# Substitutions in a nanobody against the MIP18 family-like domain-containing protein

Target, the MIP18 family-like domain-containing protein: MTEERKIEQLGEKIVEVLKTIYDPEIPVDIYELGLVYDVFVNEDFDVKILMTLTSPNCPVAESLPMEVKEKVQSIDEVHETIVELTFDPPWNQDMMSEVAKLELGFL

Starting nanobody, numbered sequentially along the chain: QLQLQESGPGLVKPSETLSLTCTVSGGSMYSILARWGWIRQPPGKGLEWIGHIRLAGHPYYNPSLENRVTISVDTSKNQFSLKLSSVTAADTAVYYCARFTGPGEYSGYSAYRGQGTLVTVSS

Modelled complex:
């Protein structure tokens, strides 16, 4: 199995894990909600999650990134997980997936 | 800082294949959520999305370009490419390569775009 295929497979597992994590105020997982800006995986299977919150004053600013780190780190192949929180750009509703927009009634 | 640069022939004959390459610098193509793709703007018209591909996913193409489009990635060269077959004068446009970010297969058109390259389809 090539390194690219291993990274692809790990990326799929990471996305599946992110889909299990919910924003406590909006009943949509953080991936479909658009809170995950990027996922980086290197050849050593170190993982960086770049994410945001629906607002800078979100009451889950500490707990949600910690849950992401813990769940992604629990994937057997993952060597190390770092979660980086950013508000640049600020999140907005257009960042949600089409499925999430439909479920929330924005379409 | 991530930079994208288009390269390829500026003139393509009708019925032939338009082939463009995008070279990526200042960043990593191992971004799992990044979509690498192409947009075009025909003269005097708006932007038209051509398609994109994730490193870990299947390609997605504009349905209006039916079976004429292939997008591929070569991570060893930090490049991705566009092939558009059976071109006509209607395919004359400025072609941009782009890195699309955000969730969903069709949301957002680009956070990072190349400078664009004009491709003319002419005899």
């Amino acid at each position: 199995m090539t390194e690219e295929r291993k990274i692809e497979q790990l990326g799929e597992k990471i996305v599946e894990v992110l889909k299990t994590i919910y924003d406590p105020e909006i009943p949509v997982d953080i991936y479909e909600l658009g809170l995950v800006y990027d996922v980086f995986v290197n050849e050593d299977f170190d993982v960086k999650i770049l994410m945001t919150l629906t607002s800078p004053n979100c009451p889950v600013a500490e707990s949600l990134p910690m849950e992401v780190k813990e769940k992604v780190q629990s994937i057997d192949e993952v060597h190390e997980t770092i979660v980086e929180l950013t508000f640049d750009p600020p999140w907005n509703q257009d960042m949600m997936s089409e499925v999430a927009k439909l479920e929330l009634g924005f379409l | 800082q991530l930079q994208l640069q288009e390269s390829g022939p500026g003139l393509v004959k009708p019925s032939e294949t338009l082939s463009l390459t995008c070279t990526v610098s200042g960043g990593s193509m191992y971004s799992i959520l990044a979509r690498w793709g192409w947009i075009r703007q025909p003269p005097g018209k708006g932007l038209e999305w051509i398609g994109h591909i994730r490193l870990a996913g299947h390609p997605y193409y504009n349905p209006s370009l039916e079976n004429r489009v292939t997008i591929s990635v070569d991570t060893s060269k930090n490049q991705f490419s566009l092939k558009l077959s059976s071109v006509t004068a209607a395919d004359t446009a400025v072609y941009y390569c782009a890195r699309f970010t955000g969730p969903g297969e069709y949301s957002g058109y680009s956070a990072y775009r190349g400078q664009g390259t004009l491709v003319t389809v002419s005899s």

All structures and binding outcomes here were computed rather than measured.

## Contacts of the three CDR loops

In trial 1, the S31D and I32L variant was built from the starting design, the first incumbent, and was predicted to be the weaker binder. In CDR1, S31 had hydrogen-bonded to target D38, while I32 had rested against target G11, V39 and V41. The variant could not be placed reliably on the target. An aspartate beside D38 would plausibly repel it, but the two substitutions were not separated.

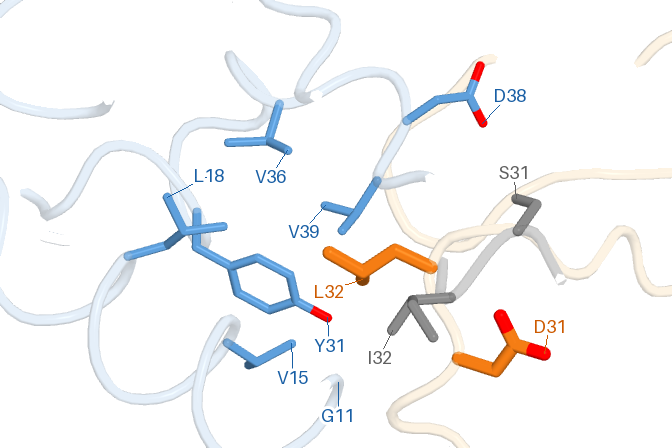
Binder S31D and I32L near target G11, D38 and V39, with old side chains gray, new ones orange and target residues blue. These views use one predicted model apiece and draw its polar contacts as dashes; some don't hold up in repeat predictions, and the text doesn't count them.

Judged against the incumbent, A56Y with P103N in trial 2 conferred essentially no change in predicted binding, and neither was kept. A56 in CDR2 had touched target E8, and P103 in CDR3 had touched target G34 and M95. The variant's placement was uncertain, so contacts could not explain why such different side chains were tolerated.

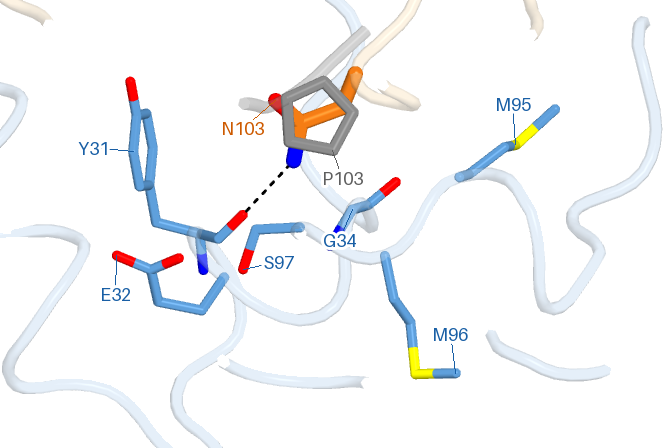
Binder P103N near target Y31, G34 and M95.

Trial 3 introduced L33G and A56G, and the nanobody was predicted to bind more loosely. L33 in CDR1 had lain against target Y31, V36, D38 and V39. No dependable bound structure emerged, but glycine removes the side chain and loosens the backbone, either of which could have been costly at either position.

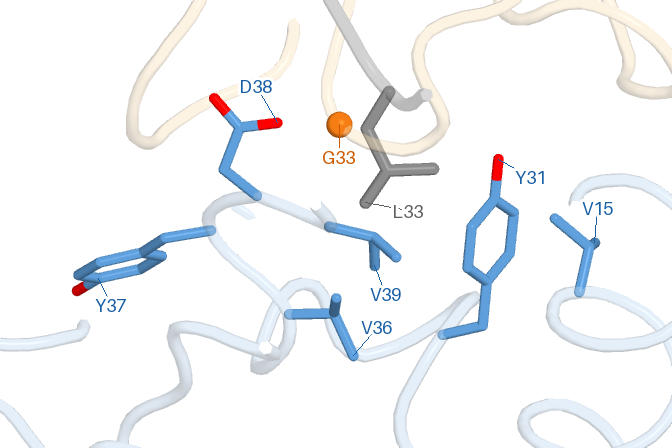
Binder L33G near target Y31, V36, D38 and V39.

Relative to the incumbent, G102K and P103N in trial 4 made the modelled interaction stronger, and both CDR3 substitutions were carried forward. G102 had made no steady contact. K102 only grazed target Y31, and N103 only brushed target M95, where proline had packed.

The binder also shifted: its R54 gained a salt bridge to target E8 and its L55 met target E4 and I7, while its L33 left target V36 and its T75 stopped packing against E4. The benefit may have come from this repositioning, although neither substitution could be credited alone.

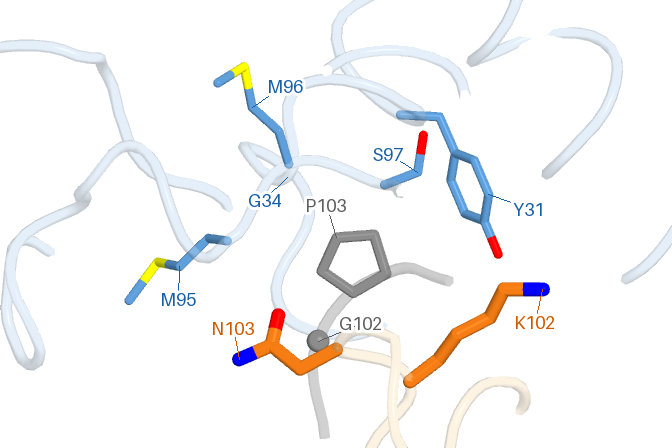
Binder G102K and P103N near target Y31, G34 and M95.

## CDR1 and CDR2 along the target's strand and first helix

With A34Y in place in trial 5, the binder was predicted to underperform the incumbent by a wide margin. A34 in CDR1 had made only glancing contact with target D38. Tyrosine may have been too bulky for that space, though the model was too uncertain to show a clash.

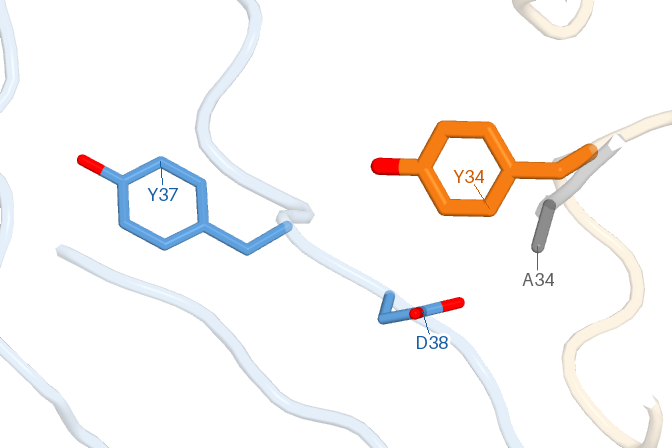
Binder A34Y near target Y37 and D38.

The S28T variant of trial 6, built from the same incumbent, was computed to be the weaker binder. S28 in CDR1 had leaned on target F40. Threonine keeps the hydroxyl but adds a methyl branch close to the backbone, which perhaps disturbed that fit; no reliable arrangement was available to confirm it.

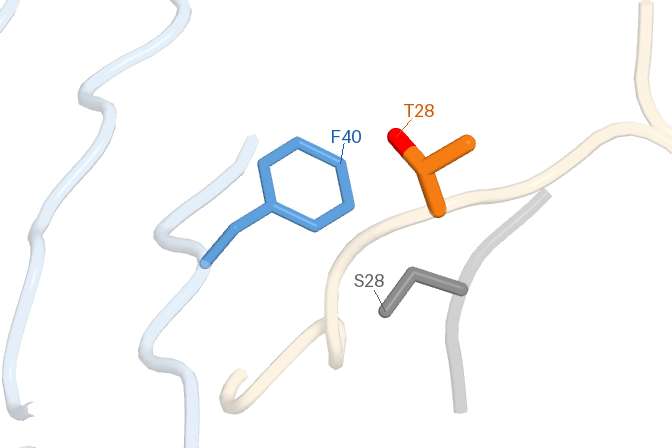
Binder S28T beside target F40, with the variant laid onto the earlier design's pose.

Compared with the incumbent, Y30N and A56S in trial 7 conferred greatly diminished predicted binding. Y30 in CDR1 had spread across target I7, V41, N42 and E43, with a main-chain hydrogen bond to V41 and another hydrogen bond to E43. A56 had sat against target E4, R5 and E8. The variant found no convincing position, possibly because it lost the aromatic surface, put a polar group against the helix, or both.

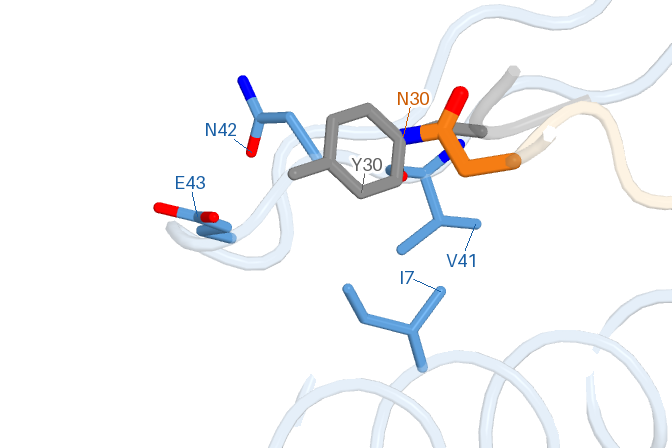
Binder Y30N near target I7, V41, N42 and E43.

Trial 8 combined A34Y with R54H, and the nanobody was expected to bind far more loosely. R54 in CDR2 had formed the salt bridge to target E8, which a shorter, mostly neutral histidine would struggle to keep. The new contacts were unresolved, however, and A34Y had already caused a large loss alone, so the cost of R54H remained unknown.

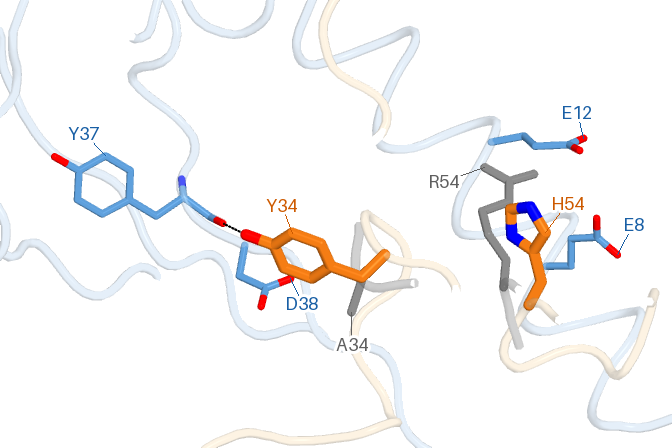
Binder A34Y and R54H with target E8, E12, Y37 and D38.

Relative to the incumbent, L55Y in trial 9 made the predicted interaction stronger, and it was carried forward. Leucine at this CDR2 position had touched target E4 and I7. Tyrosine kept the I7 contact and hydrogen-bonded to the backbone of target V41, so its length and hydroxyl probably helped by linking helix and strand.

The binder shifted again. Its A56 traded target E8 for I7, its Y30 and I32 left I7, and its framework residue T75 gained a hydrogen bond to target E43.

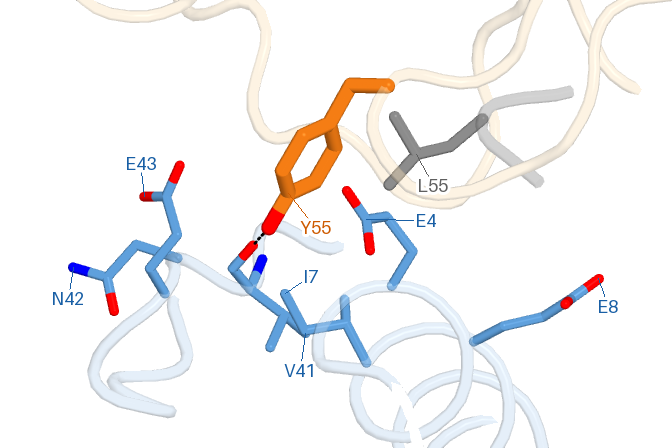
Binder L55Y near target E4, I7 and V41.

With Y30N and A56S placed in the new incumbent in trial 10, the binder fell far behind it in predicted binding. Y30 had by then lain along target F40 through E43, and A56 against target E4 and I7. As in trial 7, the variant could not be positioned with confidence, suggesting that Y55 did not compensate for what this pair disrupted.

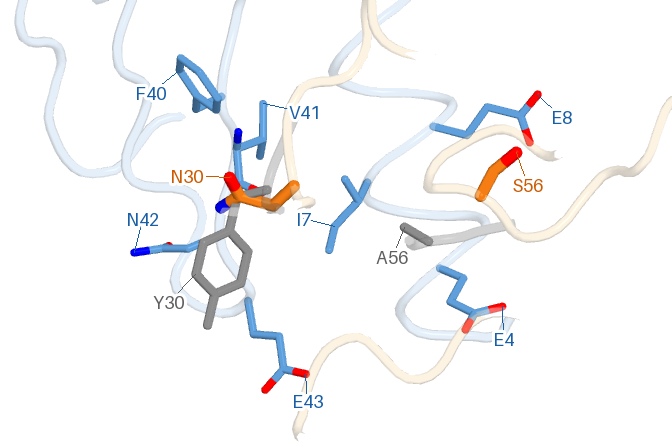
Binder Y30N and A56S with target E4, I7 and F40 through E43.

Trial 11 built the S31D and Y55D variant, which was predicted to be much the weaker binder. S31 had bonded to target D38 and touched F40, while Y55 had spanned target I7 and V41. No trustworthy complex resulted. Added negative charge near target D38, E4 and E43 was one plausible cause, and loss of the tyrosine was another.

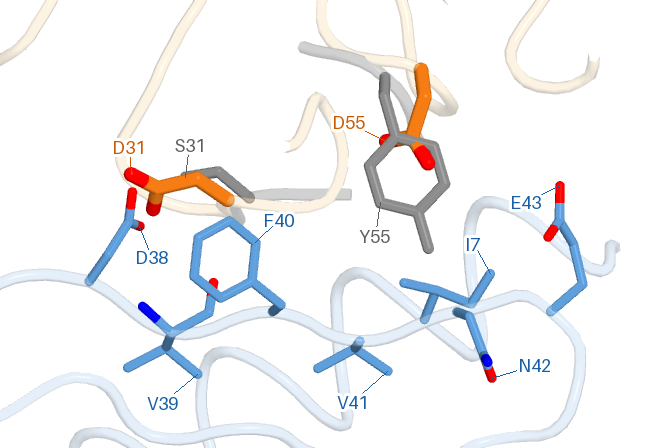
Binder S31D and Y55D with target I7, D38, V41 and E43, the variant laid onto the earlier design's pose.

## CDR3 and the hydrophobic centre of CDR1

Judged against the incumbent, T101N and S110F in trial 12 conferred greatly improved predicted binding, and both were carried forward. Neither CDR3 position had made steady contact, and N101 still made none. F110, however, settled against target Y37 and P89, whose rings suit an aromatic partner.

Binder Y109 also gained a hydrogen bond to target N92 and contact with M95, and binder L33 met target Y31. Binder Y30 stopped packing against target V41, and the T75 hydrogen bond was lost. The contacts pointed to F110 as the likelier contributor, although this trial did not isolate it.

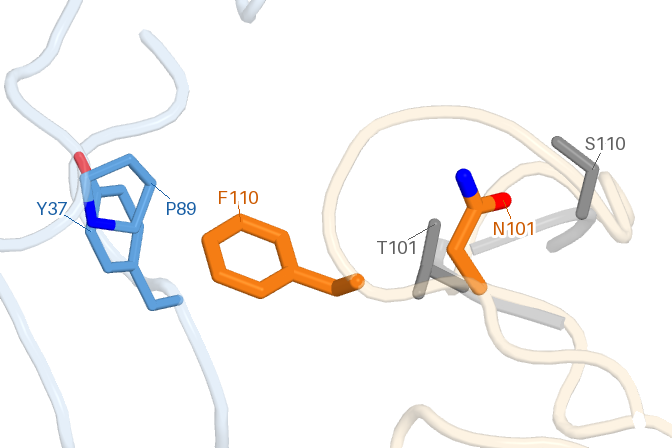
Binder T101N and S110F with target Y37 and P89, the old binder laid onto the new pose.

Trial 13 made I32Q, and the nanobody was predicted to bind far more loosely. I32 had fitted against target G11, V39 and V41 while its backbone hydrogen-bonded to that of V39. The variant's placement was doubtful, but a polar amide would probably be poorly satisfied on this nonpolar patch.

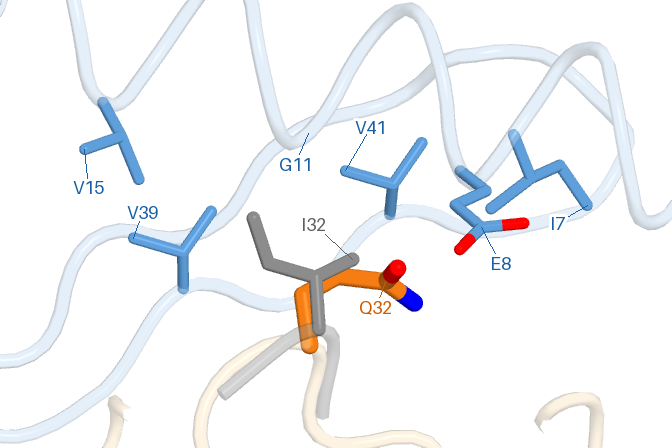
Binder I32Q near target G11, V15, V39 and V41.

Relative to the incumbent, F110V in trial 14 made the computed interaction much weaker. Valine did not maintain the contacts with target Y37 and P89, and neighbouring binder Y109 lost its hold on target N92 and M95. Because N101 was still present, this result isolated the importance of F110. A short hydrophobic side chain apparently could neither reach the patch nor support Y109.

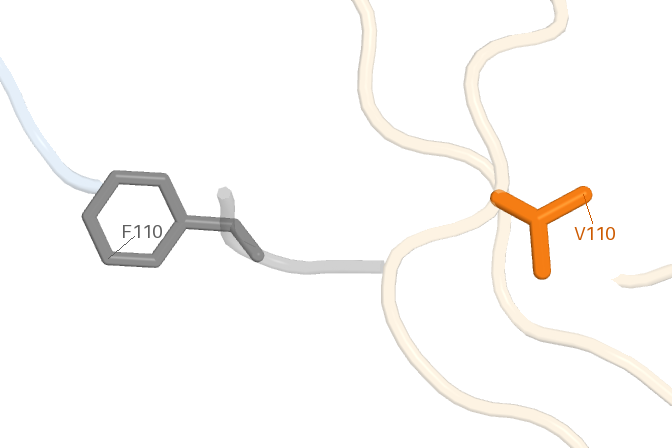
Binder F110V, with the old binder laid onto the new pose.

With I32L and L33I in place in trial 15, the binder was predicted to underperform the incumbent severely. L32 kept the backbone bond to target V39 and contact with V41, but no longer packed against G11 or V39. I33 retained target D38 but lost Y31 and V39. Elsewhere, binder T75 regained its bond to target E43 and binder A56 left target E4. Leucine and isoleucine differ only in branching, so shape seemed to matter at one or both positions.

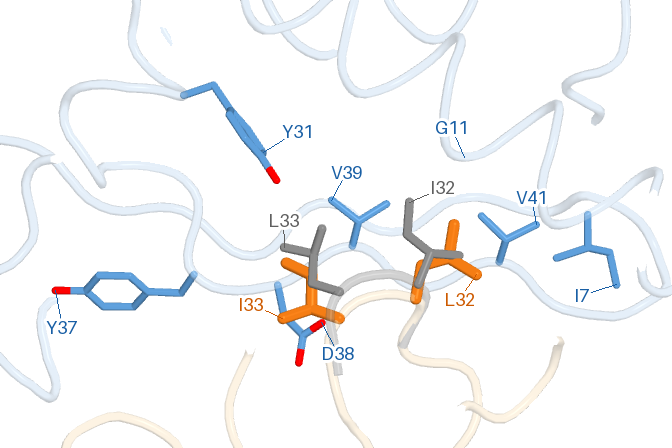
Binder I32L and L33I near target G11, Y31, D38, V39 and V41.

## Aromatic residues beside the target's loops

The Y109F variant of trial 16 was predicted to be neither stronger nor weaker than the incumbent, which kept its tyrosine. Removing the hydroxyl eliminated the hydrogen bond to target N92, but the ring stayed on target M95 and also touched D94. The bond was apparently dispensable, or the new packing offset its loss.

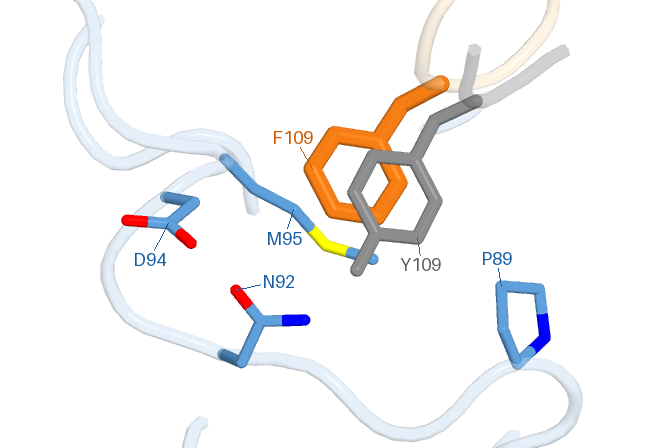
Binder Y109F near target N92, D94 and M95.

Set against the incumbent, Y109N and F110I in trial 17 conferred sharply diminished predicted binding. The two rings had engaged target Y37, P89, N92 and M95, whereas neither replacement held a steady contact, and binder L33 also lost target Y31. The result echoed F110V, leaving the separate effect of Y109N unclear.

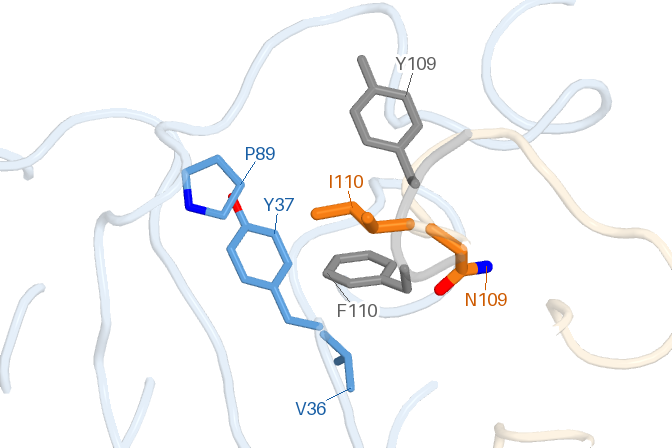
Binder Y109N and F110I with target V36, Y37 and P89, the old binder laid onto the new pose.

Trial 18 paired Y30N with Y109A, and the nanobody was expected to bind much more loosely. N30 preserved the backbone bond to target V41 but lay against F40 and V41 instead of N42 and E43. A109 lost the contacts with target N92 and M95, and binder S28 came away from target F40. Removing either ring could have accounted for the decline.

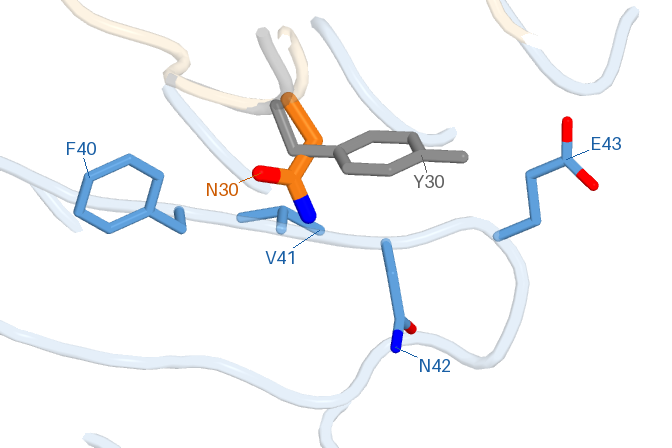
Binder Y30N near target F40, V41, N42 and E43.

## The whole interface

The best design was the one from trial 12, carrying L55Y, T101N, G102K, P103N and S110F. It was predicted to bind far better than the starting nanobody, with a confidently modelled interface.

Final sequence: QLQLQESGPGLVKPSETLSLTCTVSGGSMYSILARWGWIRQPPGKGLEWIGHIRYAGHPYYNPSLENRVTISVDTSKNQFSLKLSSVTAADTAVYYCARFNKNGEYSGYFAYRGQGTLVTVSS

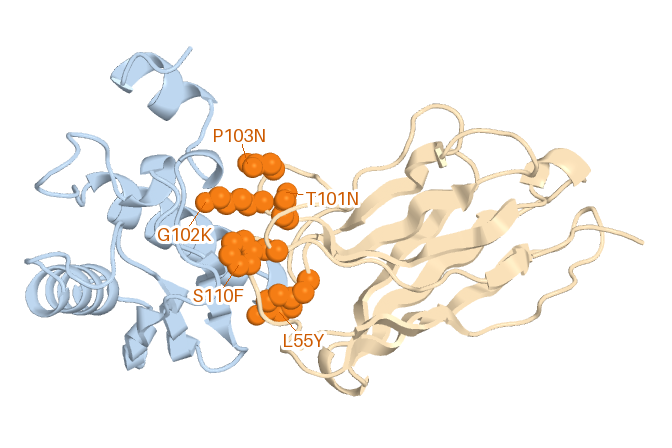
The final complex, with the target pale blue, the binder pale orange and side chains that differ from the start as orange spheres.

The predictions favored a CDR1 that followed the target's strand, with backbone hydrogen bonds from binder Y30 and I32 to target V41 and V39. Hydrophobic I32 and L33 fared better than the alternatives tried, as did small residues at binder positions 28 and 34. Target D38 was met by a hydrogen bond from binder S31 and a salt bridge from binder R99, which was never varied. Y30 and S31 appeared worth keeping, though they were changed only alongside other residues.

Beyond CDR1, the predictions favored aromatic side chains: tyrosine at binder position 55 to span target I7 and V41, phenylalanine at 110 against target Y37 and P89, and either ring at 109 against target M95. They disfavored a polar residue at 32, bulk at 34 and a short branched residue at 110. On the less direct evidence of paired substitutions, they also argued against aspartate near the target's acidic residues, glycine at contact positions, and exchanging the isomers at 32 and 33.